Researcher: An arginine stands out from a helix at this site on the TrpR-like protein YerC/YecD, and a 94-residue minibinder is modelled against it.

The target sequence is: MNDKLKDNQTDLLFAAILSLESIEECYAFFEDISTIAEMKSLAQRFQVALMLRRGHTYADICQVTGVSTATISRVNRCLEYGADGYRMVLDRLEQSGQLPETDDRLDNSHENRRNNH

The starting binder is: MSVEEFREAARRFGRILVENGLLPEELVEKDVDIYAKGYEENPDAEKALEDLLEIAVDMMEDGYAAGKISKEEAEEVRKQLLEEYERLKKEYLQ

In silico complex, binder last:
Amino acid sequence: MNDKLKDNQTDLLFAAILSLESIEECYAFFEDISTIAEMKSLAQRFQVALMLRRGHTYADICQVTGVSTATISRVNRCLEYGADGYRMVLDRLEQSGQLPETDDRLDNSHENRRNNH
Amino acid sequence: MSVEEFREAARRFGRILVENGLLPEELVEKDVDIYAKGYEENPDAEKALEDLLEIAVDMMEDGYAAGKISKEEAEEVRKQLLEEYERLKKEYLQ
């Protein structure tokens, strides 16, 4: 990922992403550059990373997100020894109070494994 | 399939990836530990083998996109992964 992906075109793309100043601008840019399916896939993987960080089980994550166990394992590998991108961003969002308090889909199942202690 | 049999199945896929330069050997056991978490929660051998194959194929495709292997090498690795998957199915699902 990191070694072979780095080039001037990719750097230019990231410079464009860094120039975005609002969620509205993010929607506009990513609607132009990607498909809806691509954006949904990225958002799902990010939600998986958040749920794994919070200690949710694979079963919980599958139920909430609909993603495969293989996808969960791929995200988990990145959390364990990837480029630290998930951890870095999740730490920042947590510190700024921007992470949701709980996963709303699991709140309706009330007292999943987290509260059995 | 026991958790230890699952771990050995995961190692067999990992070795194919290592032999083709797609996974550092020292990470095989880390990957096995990660995958075992899912199996321990839901010990469905058929689904677990499908998931291991999917993960290994994804890693091969990433290696190809990253230029670590040629198109011909990627096709050969896919064949090796599919053959190993079929052997594991016969071993543990029949």

Modeller: That is the target's Arg77, with Tyr81 on a nearby loop. The binder's second helix runs past both and on to target Tyr58, while its third faces target Thr69, Ala70 and Arg74. All structures and binding effects here are computed, not measured, and may be mistaken. Each trial is compared with the template, the best design so far.

Researcher: Binder Ile34 rests on target Asn76, Arg77 and Glu80, and binder Glu54 on target Ala70. Does I34L/E54A hold the target more firmly?

Modeller: No, less firmly, by prediction. No reliable pose emerges, and either swap could be responsible.

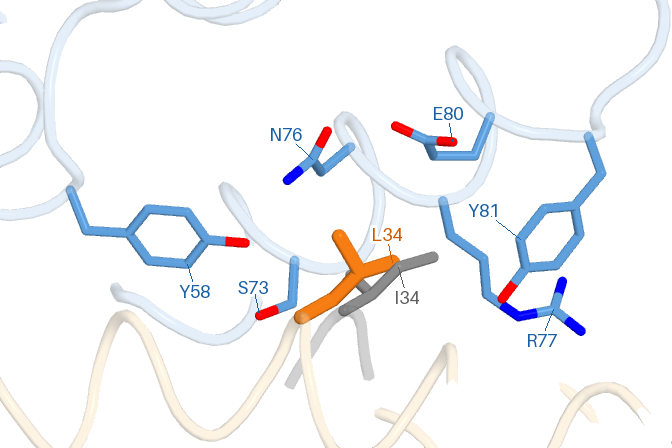
I34L near target Asn76, Arg77 and Glu80, with the old side chain gray, the new one orange and target residues blue. Throughout, dashed lines are the polar contacts of just the one model drawn; the discussion ignores those that don't recur across predictions.

Researcher: Binder Asp51 touches target Thr69. Is D51T a good or bad idea?

Modeller: Neither; predicted binding holds steady. Threonine touches both Thr69 and Ala70 of the target, while binder Lys37 loses its salt bridge to target Glu80. The charge at 51 seems dispensable here, but the template stays.

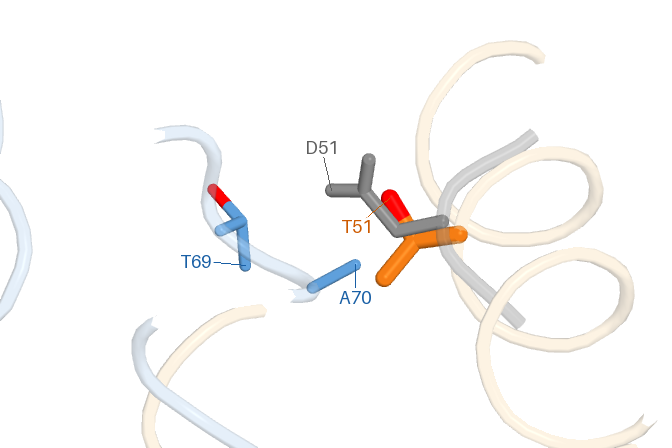
D51T beside target Thr69 and Ala70.

Researcher: Binder Met59 lies against target Arg77. What's the verdict on M59Y?

Modeller: Indifferent, with no real computed change. Tyrosine hydrogen-bonds to target Arg77 and Tyr81, but binder Asp31 loses its salt bridge to that arginine. The gain and loss may cancel, and the swap is not kept.

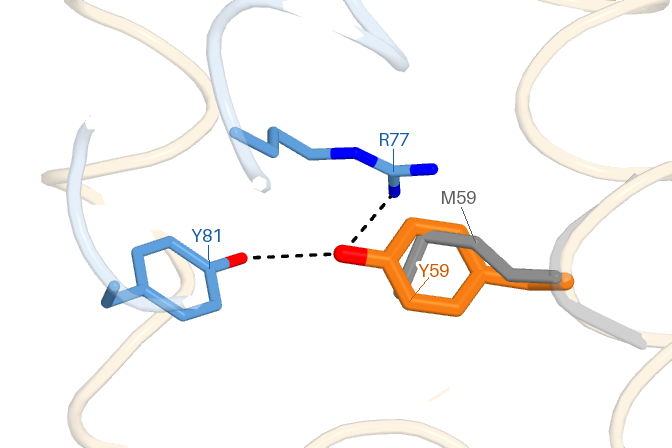
M59Y beside target Arg77 and Tyr81.

Researcher: Binder Leu23, in a loop, only grazes target Arg77. Would skipping L23F mean missing a better binder?

Modeller: No, predicted binding declines. The ring reaches target Tyr81, but binder Tyr35, Lys37 and Asp51 lose contact with target Arg77, Glu80 and Thr69, respectively. The extra bulk may shift how the binder sits.

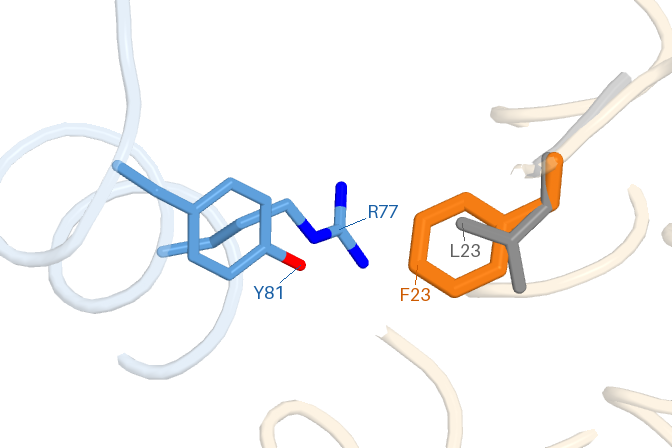
L23F near target Arg77 and Tyr81.

Researcher: Binder Asp31 forms a salt bridge with target Arg77 and a hydrogen bond with target Tyr81, while binder Glu54 touches target Ala70. Is the grip firmer with D31T/E54A?

Modeller: No, it is predicted to loosen, and the pose is uncertain. Threonine cannot form that salt bridge, but E54A appears in both weaker pairs, so the blame cannot be assigned.

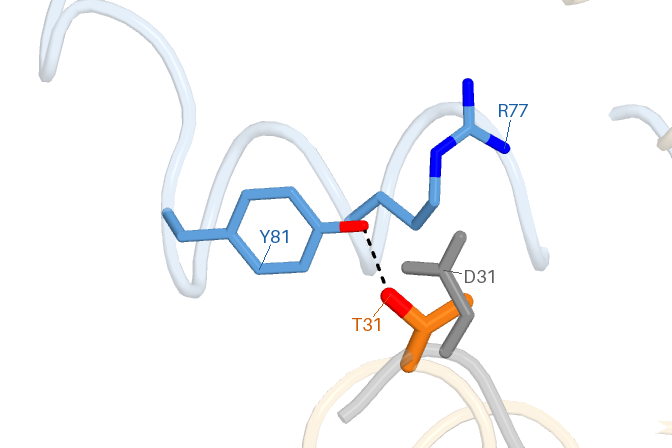
D31T near target Arg77 and Tyr81.

Researcher: On the binder's third helix, Ile55 meets target Ala70 and Met59 meets target Arg77. Good idea or bad: I55M/M59A?

Modeller: Bad; computed binding drops sharply, with no trustworthy pose. Trading a branched side chain for a flexible one while shortening its neighbor may erode a shared nonpolar patch.

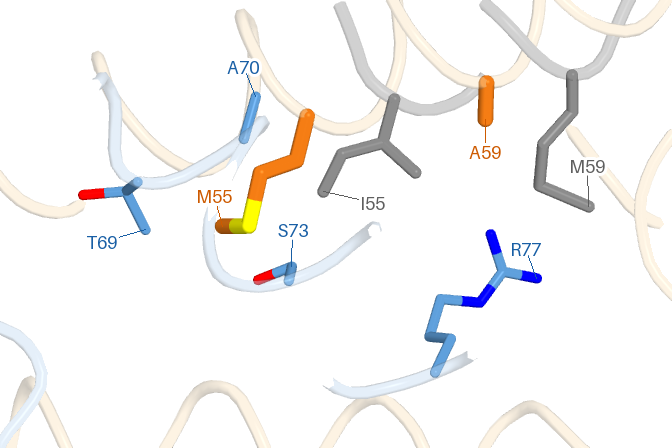
I55M/M59A near target Ala70, Ser73 and Arg77.

Researcher: What's the verdict on I34Q alone, at the isoleucine nestled against target Asn76, Arg77 and Glu80?

Modeller: Unfavorable: predicted binding weakens and the placement becomes doubtful. Those target residues are polar, but their side chains have carbon stems, which isoleucine probably covers better than glutamine can.

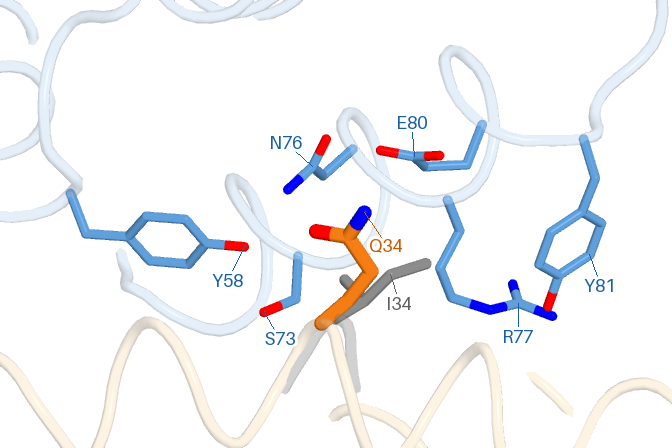
I34Q laid onto the earlier design's pose, near target Asn76, Arg77 and Glu80.

Researcher: Binder Ala66 touches target Lys4. Would leaving out A66P cost us a better binder?

Modeller: No, it is expected to bind less well, and no pose is convincing. Proline lacks the backbone hydrogen a helix needs, so it may distort the third helix.

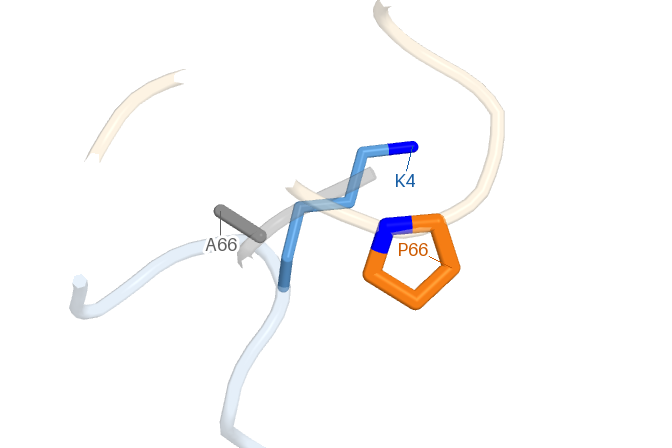
A66P laid onto the earlier design's pose, near target Lys4.

Researcher: Binder Glu41 touches target Thr57 and Tyr58 and hydrogen-bonds to the backbone of target Tyr58 and Ala59. Does E41R bind more firmly?

Modeller: No, far less firmly in the prediction, without a dependable pose. Arginine cannot accept those hydrogen bonds, and its long, positive side chain may fit poorly there.

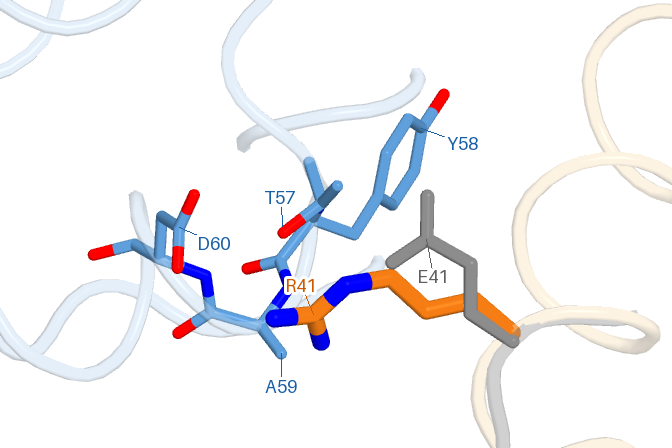
E41R laid onto the earlier design's pose, near target Thr57, Tyr58, Ala59 and Asp60.

Researcher: And E41V, replacing that same backbone-bonded glutamate: good idea or bad?

Modeller: Good; predicted affinity rises. Valine nestles against target Tyr58, Ala59 and Thr69. Compact nonpolar contact apparently outweighs the lost hydrogen bonds, even though binder Lys37 gives up its salt bridge and binder Asp51 and Glu54 lose contacts. E41V enters the template.

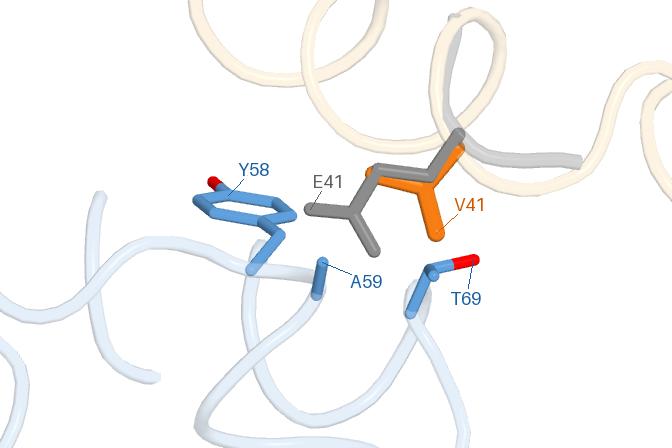
E41V with the old binder laid onto the new pose, beside target Tyr58, Ala59 and Thr69.

Researcher: Binder Val41 now sits against those target residues, and binder Asp58 forms a salt bridge with target Arg74. What's the verdict on V41L/D58N?

Modeller: Unfavorable, with much weaker predicted binding. Leucine keeps target Tyr58 and Ala59 but misses Thr69, and neutral asparagine hardly reaches target Arg74. Binder Ile34 loses a backbone hydrogen bond to target Tyr58, and binder Tyr35 lets go of target Arg77. Poorer fit, the missing charge or both could explain it.

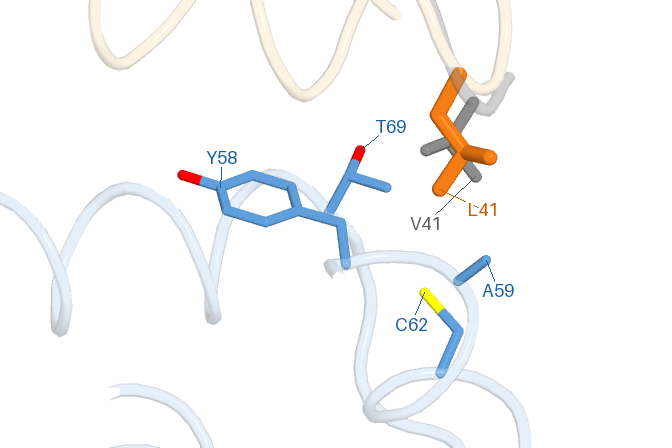
V41L beside target Tyr58, Ala59 and Thr69.

Researcher: Binder loop residues Leu22 and Asn42 have no lasting target contact, and binder Ile55 now just brushes target Ala70 and Arg74. Would skipping L22V/N42L/I55L mean missing a better binder?

Modeller: Yes, it is predicted to bind better, and all three swaps join the template. Leu55 settles against target Arg74, the loop residues stay clear of the target, and binder Val41 slips off target Thr69. Better packing at 55 is plausible, but no swap can be singled out.

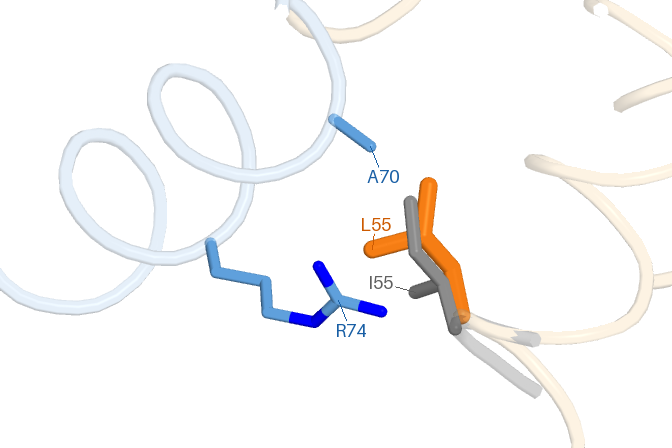
I55L beside target Ala70 and Arg74.

Researcher: Binder Asp31 still bonds to target Arg77 and Tyr81, binder Leu55 leans on target Arg74, and binder Met60 has no regular target contact. Does D31A/L55D/M60L tighten the hold?

Modeller: No, the modelled hold is far weaker. Asp55 gains a salt bridge to target Arg74, and binder Lys30 one to target Glu80. But Ala31 merely touches target Tyr81, Leu60 stays clear, and binder Tyr35 leaves target Arg77. The new charge pairs probably cannot repay the lost bonds and nonpolar surface, though the swaps are not separable.

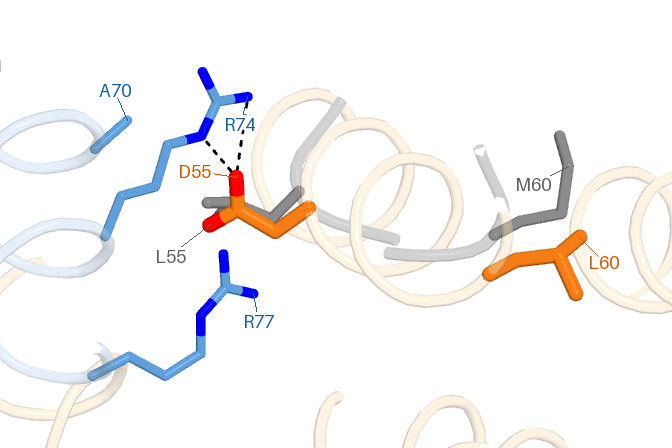
L55D/M60L with target Ala70, Arg74 and Arg77.

Researcher: Back to binder Leu23, at the fringe of target Arg77. Is L23S a good or bad idea?

Modeller: Bad; predicted binding falls steeply. Serine makes no lasting target contact, although binder Val41 regains target Thr69. So slight a lost contact hardly explains the drop. Since phenylalanine also fares worse, leucine may be the size that supports the binder's own fold.

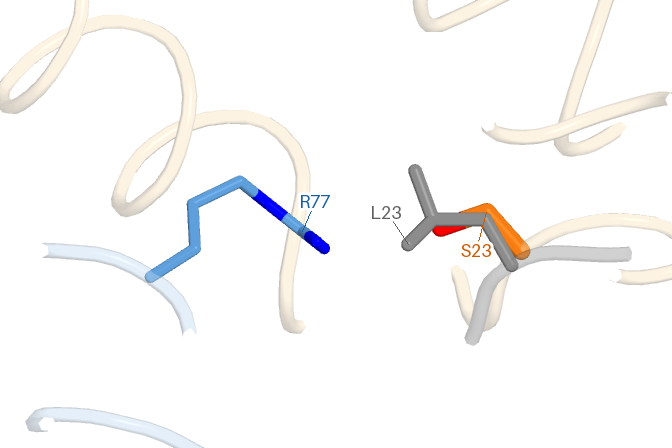
L23S near target Arg77.

Researcher: Binder Tyr39, in the second helix, has no persistent target contact. What's the verdict on Y39F?

Modeller: Favorable: stronger predicted binding, so it joins the template. Phenylalanine stays off the target too. Binder Val41 regains target Thr69, binder Lys30 pairs with target Glu80, and binder Asp31 trades its Arg77 salt bridge for packing against target Tyr81. Removing the hydroxyl may help the helix settle within the binder.

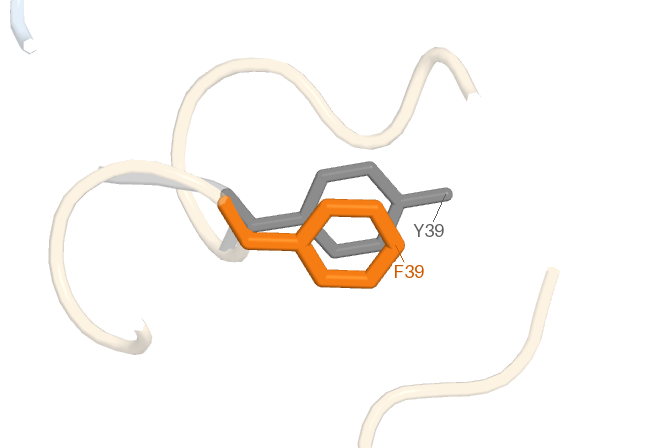
Y39F, with no target residue close enough to be drawn.

Researcher: Binder Ala10, in the first helix, and Val32, in the second, make no steady contact with the target. Would passing over A10S/V32A forfeit a better binder?

Modeller: No, computed binding declines. Neither new residue engages the target. Binder Asp31 recovers its salt bridge to target Arg77 but packs less on target Tyr81, binder Lys30 loses target Glu80, and binder Leu55 loses target Ser73. The effect looks indirect.

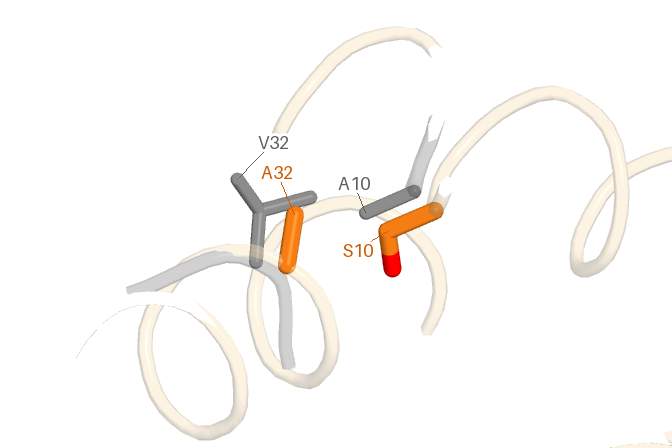
A10S/V32A, with no target residue close enough to be drawn.

Researcher: Does V32A by itself, away from the target, give a firmer hold than the template?

Modeller: No, a weaker one is predicted. Much the same contacts shift, so this swap is enough to cause a decline without A10S. Valine probably braces the helix that presents binder Asp31 and Ile34.

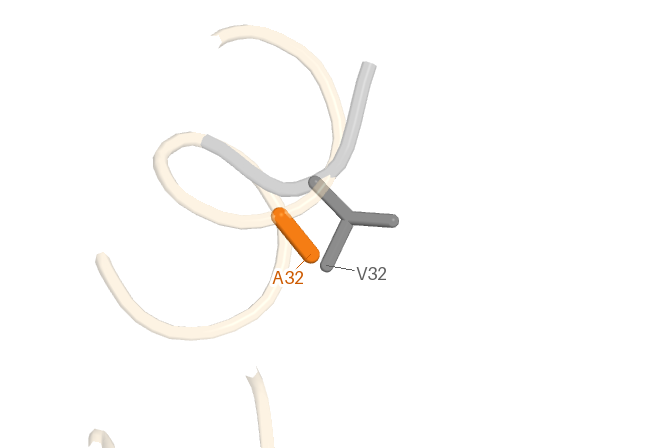
V32A, with no target residue close enough to be drawn.

Researcher: Binder Ala48 and Leu49, in the third helix, also lack steady target contacts. Good idea or bad: A48K/L49I?

Modeller: Good; expected affinity rises, and both are kept. Neither engages the target, but binder Leu42 now touches target Thr69, and binder Asp51 hydrogen-bonds to the backbone of target Ala70, which binder Glu54 also meets. Binder Lys30 loses its salt bridge. Either swap might be adjusting the helix's position.

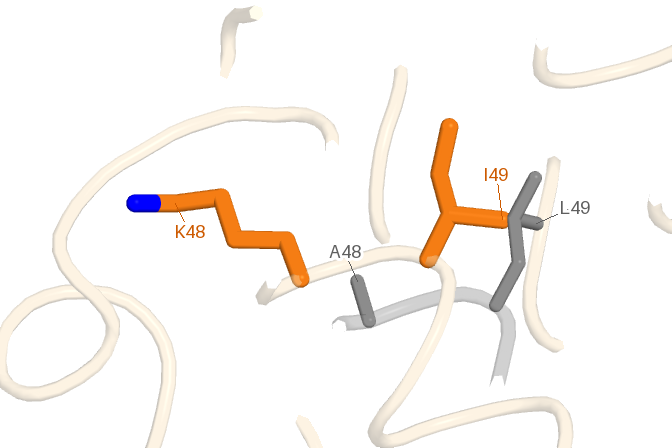
A48K/L49I, with no target residue close enough to be drawn.

Researcher: Which design comes out best overall?

Modeller: That one, carrying L22V/Y39F/E41V/N42L/A48K/L49I/I55L. It is predicted to bind far better than the start, with a confidently modelled interface.

Its sequence is: MSVEEFREAARRFGRILVENGVLPEELVEKDVDIYAKGFEVLPDAEKKIEDLLELAVDMMEDGYAAGKISKEEAEEVRKQLLEEYERLKKEYLQ

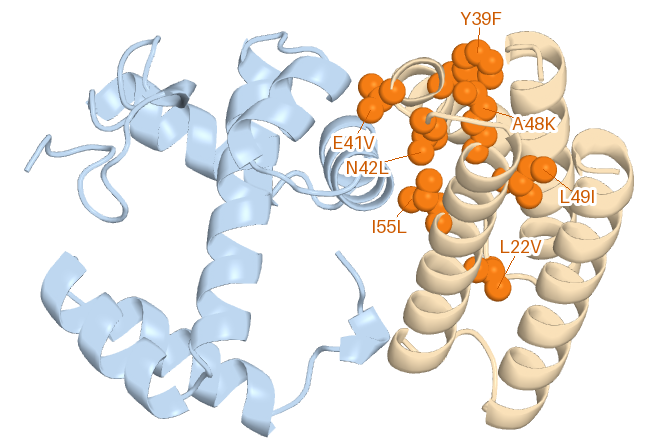
The final complex, with the target pale blue, the binder pale orange and the side chains that differ from the start as orange spheres.

Researcher: So what does this target want from a binder?

Modeller: The predictions favor nonpolar packing edged with polar bonds. They favor a compact valine at binder position 41, against target Tyr58, Ala59 and Thr69, and isoleucine at 34, across target Ser73, Asn76, Arg77 and Glu80. Binder Tyr35 and Met59 lie on target Arg77, with tyrosine tolerated at 59, and binder Leu55 covers target Ala70 and Ser73. Around them, the best design uses aspartates: 31 for target Tyr81, 51 for target Thr69 and Ala70, and 58 for target Arg74. Behind the interface, the predictions favor binder Leu23, Val32 and Phe39, probably as structural support.

They argue against arginine at 41, glutamine at 34, proline at 66, and shrinking 23 or 32 or enlarging 23. Nor do they reward salt bridges for their own sake: several designs gain one and still lose predicted affinity.